Student: The target is large ribosomal subunit protein uL10 from Idiomarina loihiensis.

Target sequence: MAIGLAGKKAIVKEVNDVASNALAVTVAEYRGIEVADMTALRKKAREQGIFVKVVRNTLAKRAFEGTQFDDMGDALKGPLVYGFSMDAPGASARLFKDFSKENKNLQVTALSIGNGIMGPEKLDAVASLPTRDEALAKLLATFKEPVSKFVKTVNEVPSKFVRTLAAIKDAK

Starting minibinder: SEGRLIMRAFLKFATRALRDYIRELDISERDRRRLLRRVDEAEQMIKNGDSNEDVLRHLQSIVKRIYELQ

A model of the two together, with the target as the first chain:
Amino acid sequence: MAIGLAGKKAIVKEVNDVASNALAVTVAEYRGIEVADMTALRKKAREQGIFVKVVRNTLAKRAFEGTQFDDMGDALKGPLVYGFSMDAPGASARLFKDFSKENKNLQVTALSIGNGIMGPEKLDAVASLPTRDEALAKLLATFKEPVSKFVKTVNEVPSKFVRTLAAIKDAK
Amino acid sequence: SEGRLIMRAFLKFATRALRDYIRELDISERDRRRLLRRVDEAEQMIKNGDSNEDVLRHLQSIVKRIYELQ
Repeated sequence: MAIGLAGKKAIVKEVNDVASNALAVTVAEYRGIEVADMTALRKKAREQGIFVKVVRNTLAKRAFEGTQFDDMGDALKGPLVYGFSMDAPGASARLFKDFSKENKNLQVTALSIGNGIMGPEKLDAVASLPTRDEALAKLLATFKEPVSKFVKTVNEVPSKFVRTLAAIKDAK
Repeated sequence: SEGRLIMRAFLKFATRALRDYIRELDISERDRRRLLRRVDEAEQMIKNGDSNEDVLRHLQSIVKRIYELQ
């Protein structure tokens, strides 16, 4: 059943609001996925601060206008599901990566962390992104270190950085 | 590469987190405004495609100033 103009405007507004506040978006084809599997994906997404929605591509393109994701419109083809990372930037990529291992009907086609679209070959890299707290912790802890050394430590396991910053902040 | 992507993401999210951190600091409003202006500069540098090294040095200078104000 086709939705009317008011319904299309509501979807565009909802997705625009989400995209304007999101840290990242992961986009996947979902052709052939069963309703039970989609429900499971949505449940896991809610638990992890990820907004998941199936959106017609023309509506998604409109919803992305004026957001940091407005360069995605031309890459949106086929039946797509969108995962917006609202709390941790790598969360939607991790969710979709893990889910696609168990369900071959979900195939990531694009990602963005804002102001640039990435292909599915970047899925692992985006899934490994530091959280806001991890990034801040590293910056506060090592502000005097040479940039080259800093780059090496940022690529390490992020959980160690969070524990270190918490100890430093608690000591103040 | 993954390292470059991770560093760019780090700089973007650290900048946003640093802004929120500065908003909550117990400092004068004059110092807060000056620090936030420098955070705005970091965000613009990222948008303009400045090197990760230059952005990082700028962020580190902001953190140094925060420690001096404590």

Tutor: Every structure and binding outcome discussed here is a computational prediction, not a measurement.

Student: The first candidate mutates binder lysine 64 to methionine, in helix 3, where the lysine rests against target Phe143. Is the binder improved?

Tutor: It appears not; predicted binding worsens greatly, and no reliable complex emerges. Methionine is also long, so the lost charge may matter. The starting design remains the baseline.

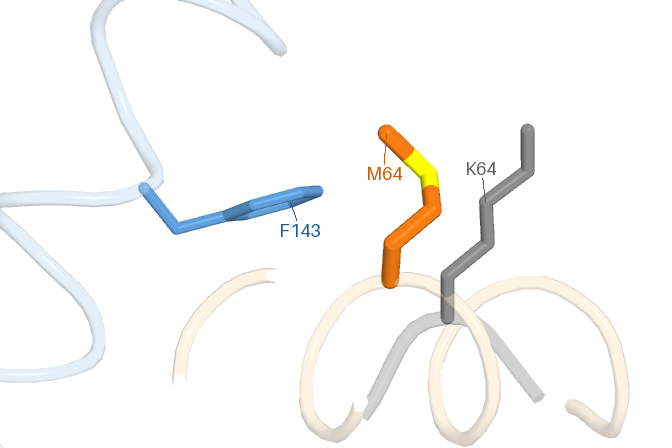
Lysine 64 to methionine beside target Phe143, with the old side chain gray, the new one orange and target residues blue. In every panel, a dashed line is a polar contact in that particular model; the text counts only contacts that most of the models share.

Student: In helix 1, binder Ala14 touches target Ala135. Is alanine 14 to phenylalanine enhancing, neutral or detrimental?

Tutor: Strongly detrimental, by prediction. The binder's placement becomes uncertain, perhaps because a ring cannot fit where a methyl group sits.

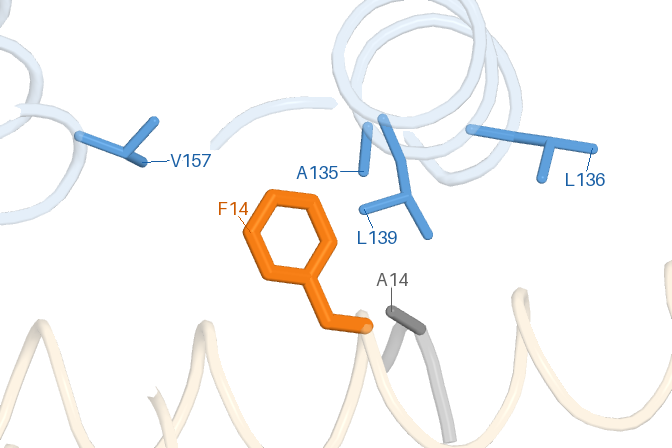
Alanine 14 to phenylalanine, with target Ala135, Leu136 and Leu139.

Student: Gln60, in binder helix 3, hydrogen-bonds to the backbone of target Thr142 and touches Phe143. Up, down or flat: binding after glutamine 60 to asparagine?

Tutor: Far down in the prediction, with no dependable bound arrangement. The amide survives, but one carbon shorter, it may no longer reach that backbone.

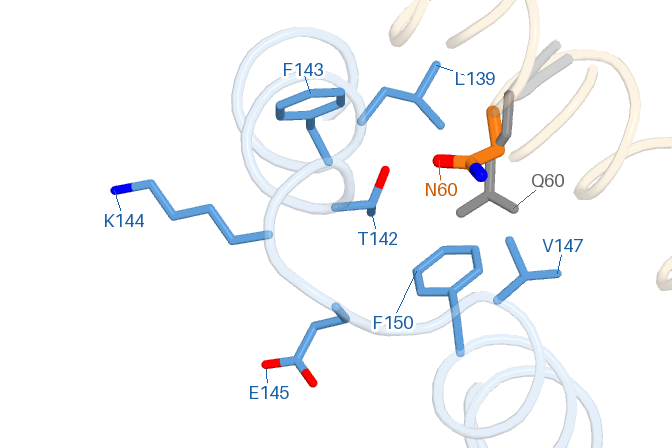
Glutamine 60 to asparagine, with target Thr142 and Phe143.

Student: Binder Phe10, in helix 1, contacts target Ala135, Lys138 and Leu139. How would you characterise phenylalanine 10 to tyrosine together with glutamine 60 to isoleucine?

Tutor: Severely impaired predicted binding, without a trustworthy complex. Isoleucine's side chain cannot hydrogen-bond, a plausible cause, though the pair doesn't isolate it.

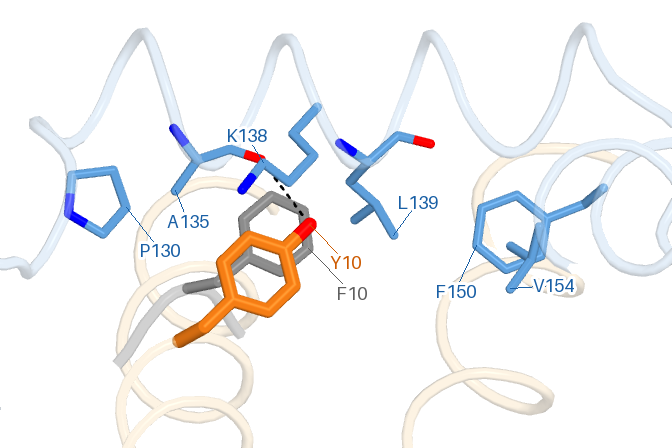
Phenylalanine 10 to tyrosine, with target Ala135, Lys138 and Leu139.

Student: Tyr67, in binder helix 3, leans on target Phe143. Would tyrosine 67 to methionine be worth keeping?

Tutor: No, predicted binding declines. Methionine leaves target Phe143 and only grazes Leu140, while binder Lys12, Ala14 and Leu18 lose contacts. Tyrosine may help seat the whole binder.

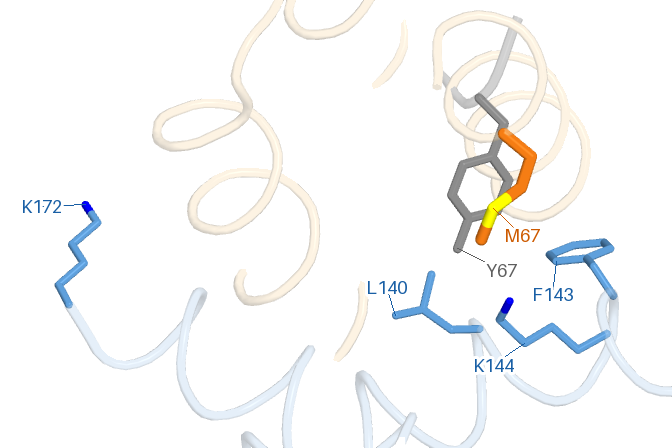
Tyrosine 67 to methionine, with target Leu140 and Phe143.

Student: Binder Tyr21, in helix 1, meets target Leu136 and Leu140; binder Leu59, in helix 3, meets target Leu139. Do tyrosine 21 to isoleucine and leucine 59 to valine improve things?

Tutor: It appears not; modelled binding is much worse, and the docking is unresolved. Two smaller, beta-branched residues may cover those leucines poorly or weaken the helices.

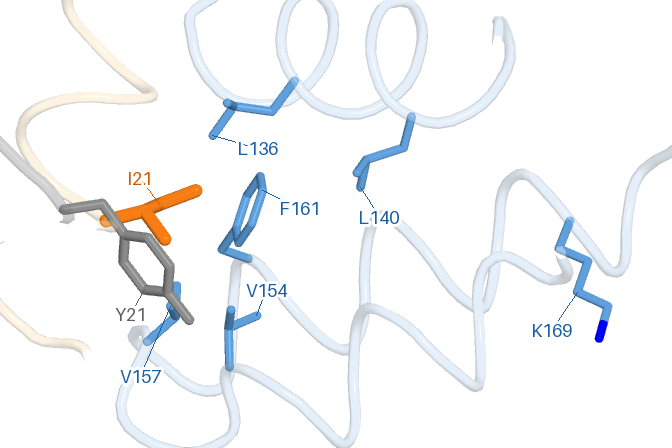
Tyrosine 21 to isoleucine, with target Leu136 and Leu140.

Student: Binder Phe13, in helix 1, lies against target Leu23, Pro89 and Arg132. How would you classify phenylalanine 13 to valine?

Tutor: Enhancing, by prediction, so this candidate becomes the baseline. Valine keeps target Pro89 and Arg132 and trades Leu23 for Ala135. Binder Arg16 gains a hydrogen bond to target Asn21's backbone, although binder Ala14 and Leu18 lose contacts. A compact side chain probably fits this spot more easily.

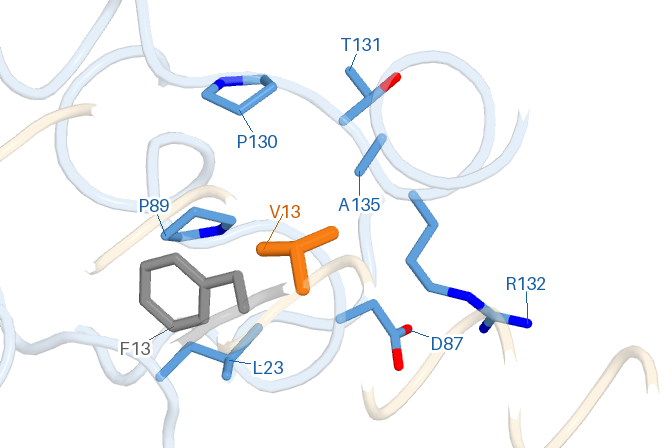
Phenylalanine 13 to valine, with target Pro89, Arg132 and Ala135.

Student: Binder Gly3, in helix 1, skims target Val154, Asn155 and Pro158. Is binding up, down or flat after glycine 3 to glutamate plus tyrosine 67 to valine, beside target Phe143?

Tutor: Down, as computed. Binder Glu3 finds no stable partner, while Val67 still touches target Phe143. Valine may cover that ring less well, but either mutation could be responsible.

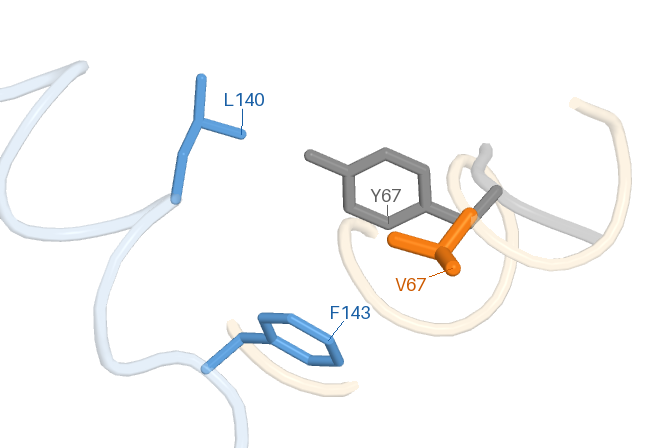
Tyrosine 67 to valine, with target Leu140 and Phe143.

Student: Binder Val13 sits among target Pro89, Arg132 and Ala135; binder Arg57, in helix 3, touches target Val147. Characterise valine 13 to lysine with arginine 57 to glutamate.

Tutor: Greatly impaired predicted binding, with no clear placement. Lysine near target Arg132 could be repelled, and the charge reversal at 57 may contribute.

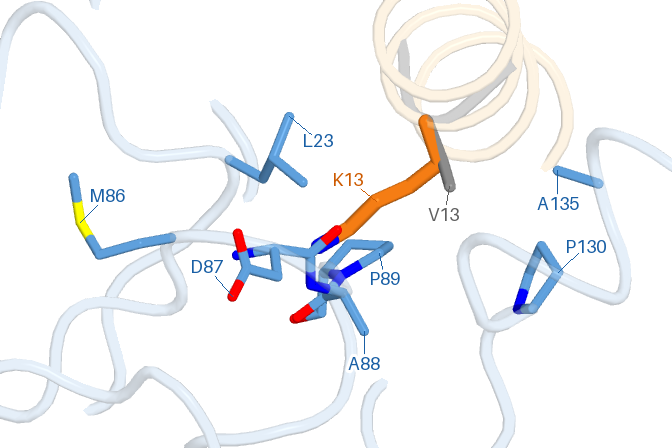
Valine 13 to lysine, laid onto the baseline pose, with target Leu23, Pro89 and Ala135.

Student: In helix 1, binder Leu5 contacts target Ile113 and Met118, and binder Ala17 contacts target Arg132 and Leu136. Would leucine 5 to glutamine with alanine 17 to glycine be worth adopting?

Tutor: Yes, predicted binding improves, and both enter the baseline. Glutamine keeps leucine's partners, while glycine only brushes alanine's. Binder Ala14, Arg16 and Leu18 gain packing, though Lys12 and Arg16 lose hydrogen bonds to the target backbone. Glycine might let the helix settle closer, but the credit can't be divided.

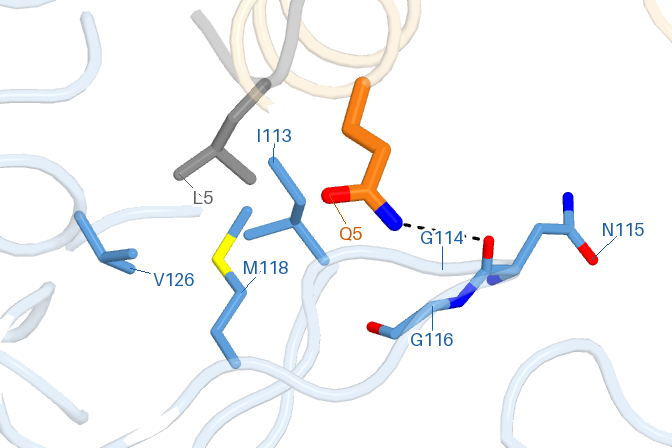
Leucine 5 to glutamine, with target Ile113, Gly114 and Met118.

Student: Binder Leu56, in helix 3, touches target Val147 and Phe150, and binder Gln60 now bonds to the target backbone at Thr142, Phe143 and Glu145. Is leucine 56 to tyrosine with glutamine 60 to leucine an improvement?

Tutor: It appears not; predicted binding falls sharply. Tyrosine adds target Leu139 and a hydrogen bond to Thr142, but binder Leu60 merely touches target Leu139. Losing glutamine's backbone bonds plausibly outweighs those gains.

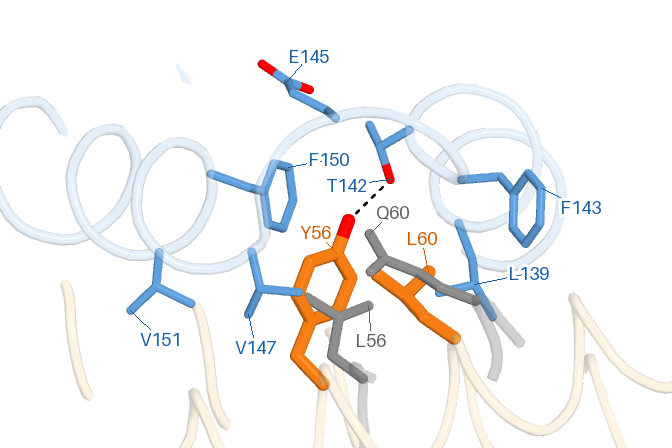
Leucine 56 to tyrosine and glutamine 60 to leucine, with target Leu139, Thr142 and Phe150.

Student: Returning to the binder tyrosine against target Phe143, is tyrosine 67 to lysine enhancing, neutral or detrimental?

Tutor: About neutral in the prediction, so tyrosine stays. Lysine keeps that contact. Like tyrosine, and unlike methionine or valine, it has a nonpolar stem and a strongly polar tip, which may suit this spot.

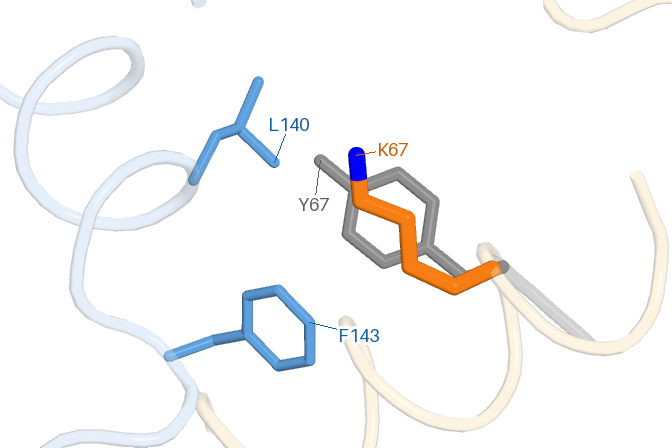
Tyrosine 67 to lysine, with target Leu140 and Phe143.

Student: In helix 1, binder Ile6 touches target Leu129 and Phe161, and binder Ala9 touches target Ile113. Up, down or flat after isoleucine 6 to phenylalanine and alanine 9 to methionine?

Tutor: Up, as modelled, and both join the baseline. Phenylalanine reaches target Ile113, Met118, Ala125, Leu129 and Pro158; methionine reaches target Leu23, Pro89, Ile113 and Leu129. Together, the larger side chains probably bury this hydrophobic surface more fully.

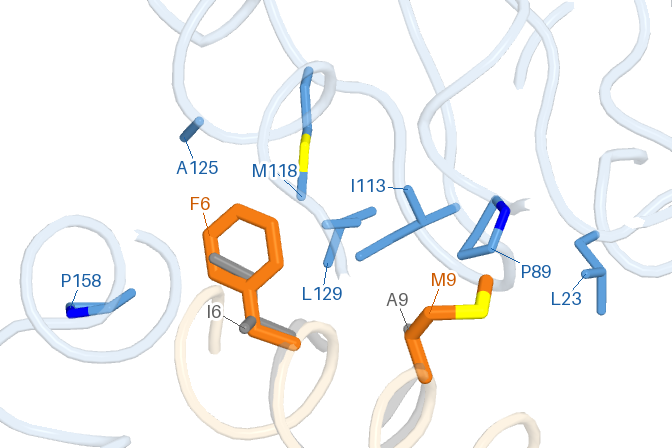
Isoleucine 6 to phenylalanine and alanine 9 to methionine, with target Leu23, Ile113, Met118 and Leu129.

Student: Binder Tyr21 still covers target Leu136 and Leu140, while binder Glu53, in helix 3, meets target Val147 and Val151. Characterise tyrosine 21 to leucine with glutamate 53 to leucine.

Tutor: Essentially unchanged predicted binding, so neither is kept. Binder Leu21 holds only target Leu136, and binder Leu53 makes no lasting contact. New packing between binder Ala14 and target Leu139 may compensate.

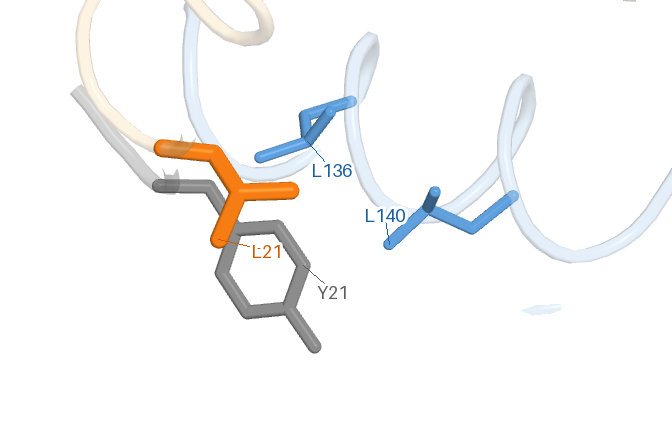
Tyrosine 21 to leucine, with target Leu136 and Leu140.

Student: Binder Phe10 now contacts target Ala135, Lys138, Phe150 and Phe161; binder Val13 contacts target Pro89, Thr131, Arg132 and Ala135. Would phenylalanine 10 to glutamate with valine 13 to tyrosine be worth keeping?

Tutor: No, predicted binding declines steeply, leaving no credible complex. Burying a charge at 10 and restoring bulk at 13 could each be costly.

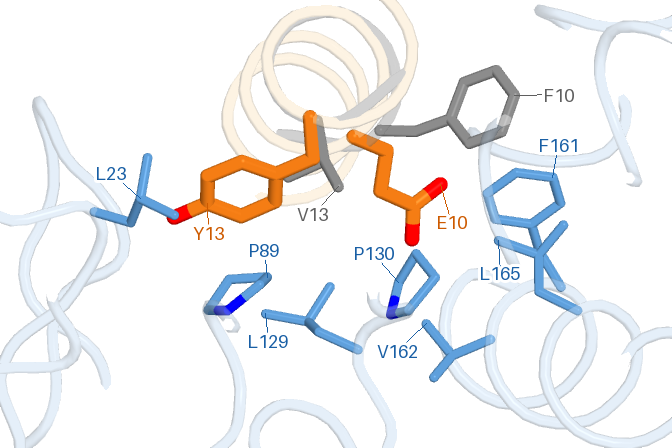
Phenylalanine 10 to glutamate and valine 13 to tyrosine, laid onto the baseline pose, with target Pro89, Leu129 and Phe161.

Student: Does leucine 56 to methionine, next to target Val147 and Phe150, improve the binder?

Tutor: It appears not; predicted binding hardly moves, and leucine stays. Methionine keeps both partners and adds target Leu139, while binder Gln60 loses its bond to target Phe143's backbone. These changes may cancel.

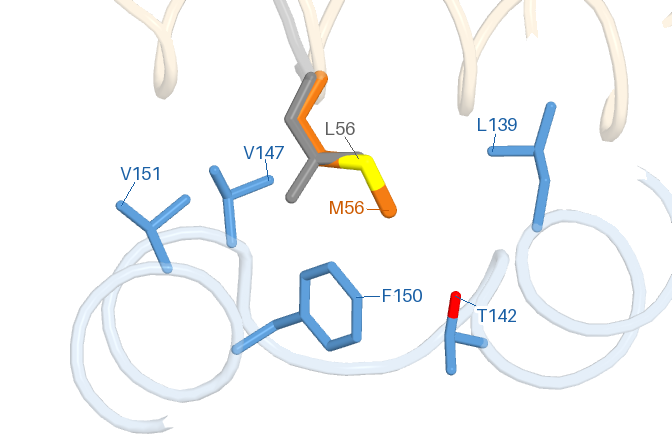
Leucine 56 to methionine, with target Leu139, Val147 and Phe150.

Student: Binder Gln5 now touches target Ile113 and bonds to the backbone of Gly114, Asn115 and Gly116. How would you classify glutamine 5 to leucine with phenylalanine 10 to tyrosine, at the ring beside target Phe150 and Phe161?

Tutor: Roughly neutral, by prediction, so the baseline holds. Leucine keeps only target Ile113, while tyrosine preserves the ring's packing and bonds to the backbone of target Ala135 and Leu139, possibly offsetting the loss. This hints that isoleucine at 60 is the problem in the earlier Tyr10 candidate, though the baselines differ.

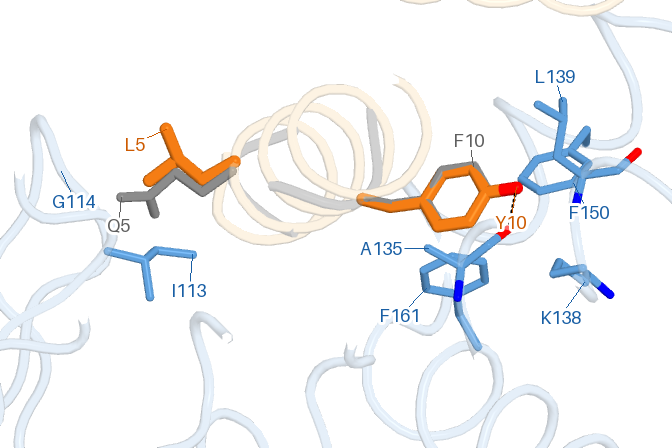
Glutamine 5 to leucine and phenylalanine 10 to tyrosine, with target Ile113, Gly114, Ala135 and Leu139.

Student: Which design is best overall?

Tutor: The one carrying Gln5, Phe6, Met9, Val13 and Gly17. It is predicted to bind far better than the start, with a confidently modelled interface.

Its sequence: SEGRQFMRMFLKVATRGLRDYIRELDISERDRRRLLRRVDEAEQMIKNGDSNEDVLRHLQSIVKRIYELQ

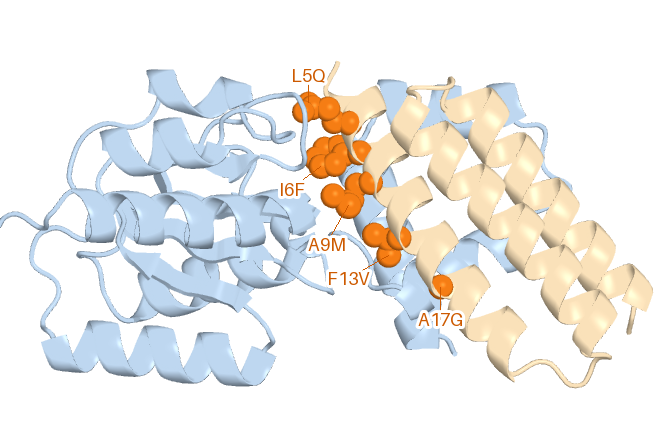
The whole final complex, with the target pale blue, the binder pale orange and side chains that differ from the start as orange spheres.

Student: What does this target want from a binder?

Tutor: The predictions favor two largely hydrophobic helical faces with polar anchors. In binder helix 1, they favor large nonpolar residues at 6 and 9 against target Ile113 and Leu129, an aromatic ring at 10, and small residues at 13, 14 and 17 facing the target helix around Ala135. Binder Gln5 bonds to a target loop, and binder Glu2 and Asp20 form salt bridges with target Lys122 and Arg132, though those bridges' value is untested.

In helix 3, they favor glutamine at 60 to reach the target backbone; every candidate replacing it fares far worse. Nonpolar residues at 56, 59 and 63 cover the target patch from Leu139 to Phe150, while binder Lys64 and a tyrosine or lysine at 67 lie against target Phe143.

They disfavor bulk at 14 and methionine at 64 or 67. Charge at 10 or 13 also looks risky, although that evidence comes only from paired mutations.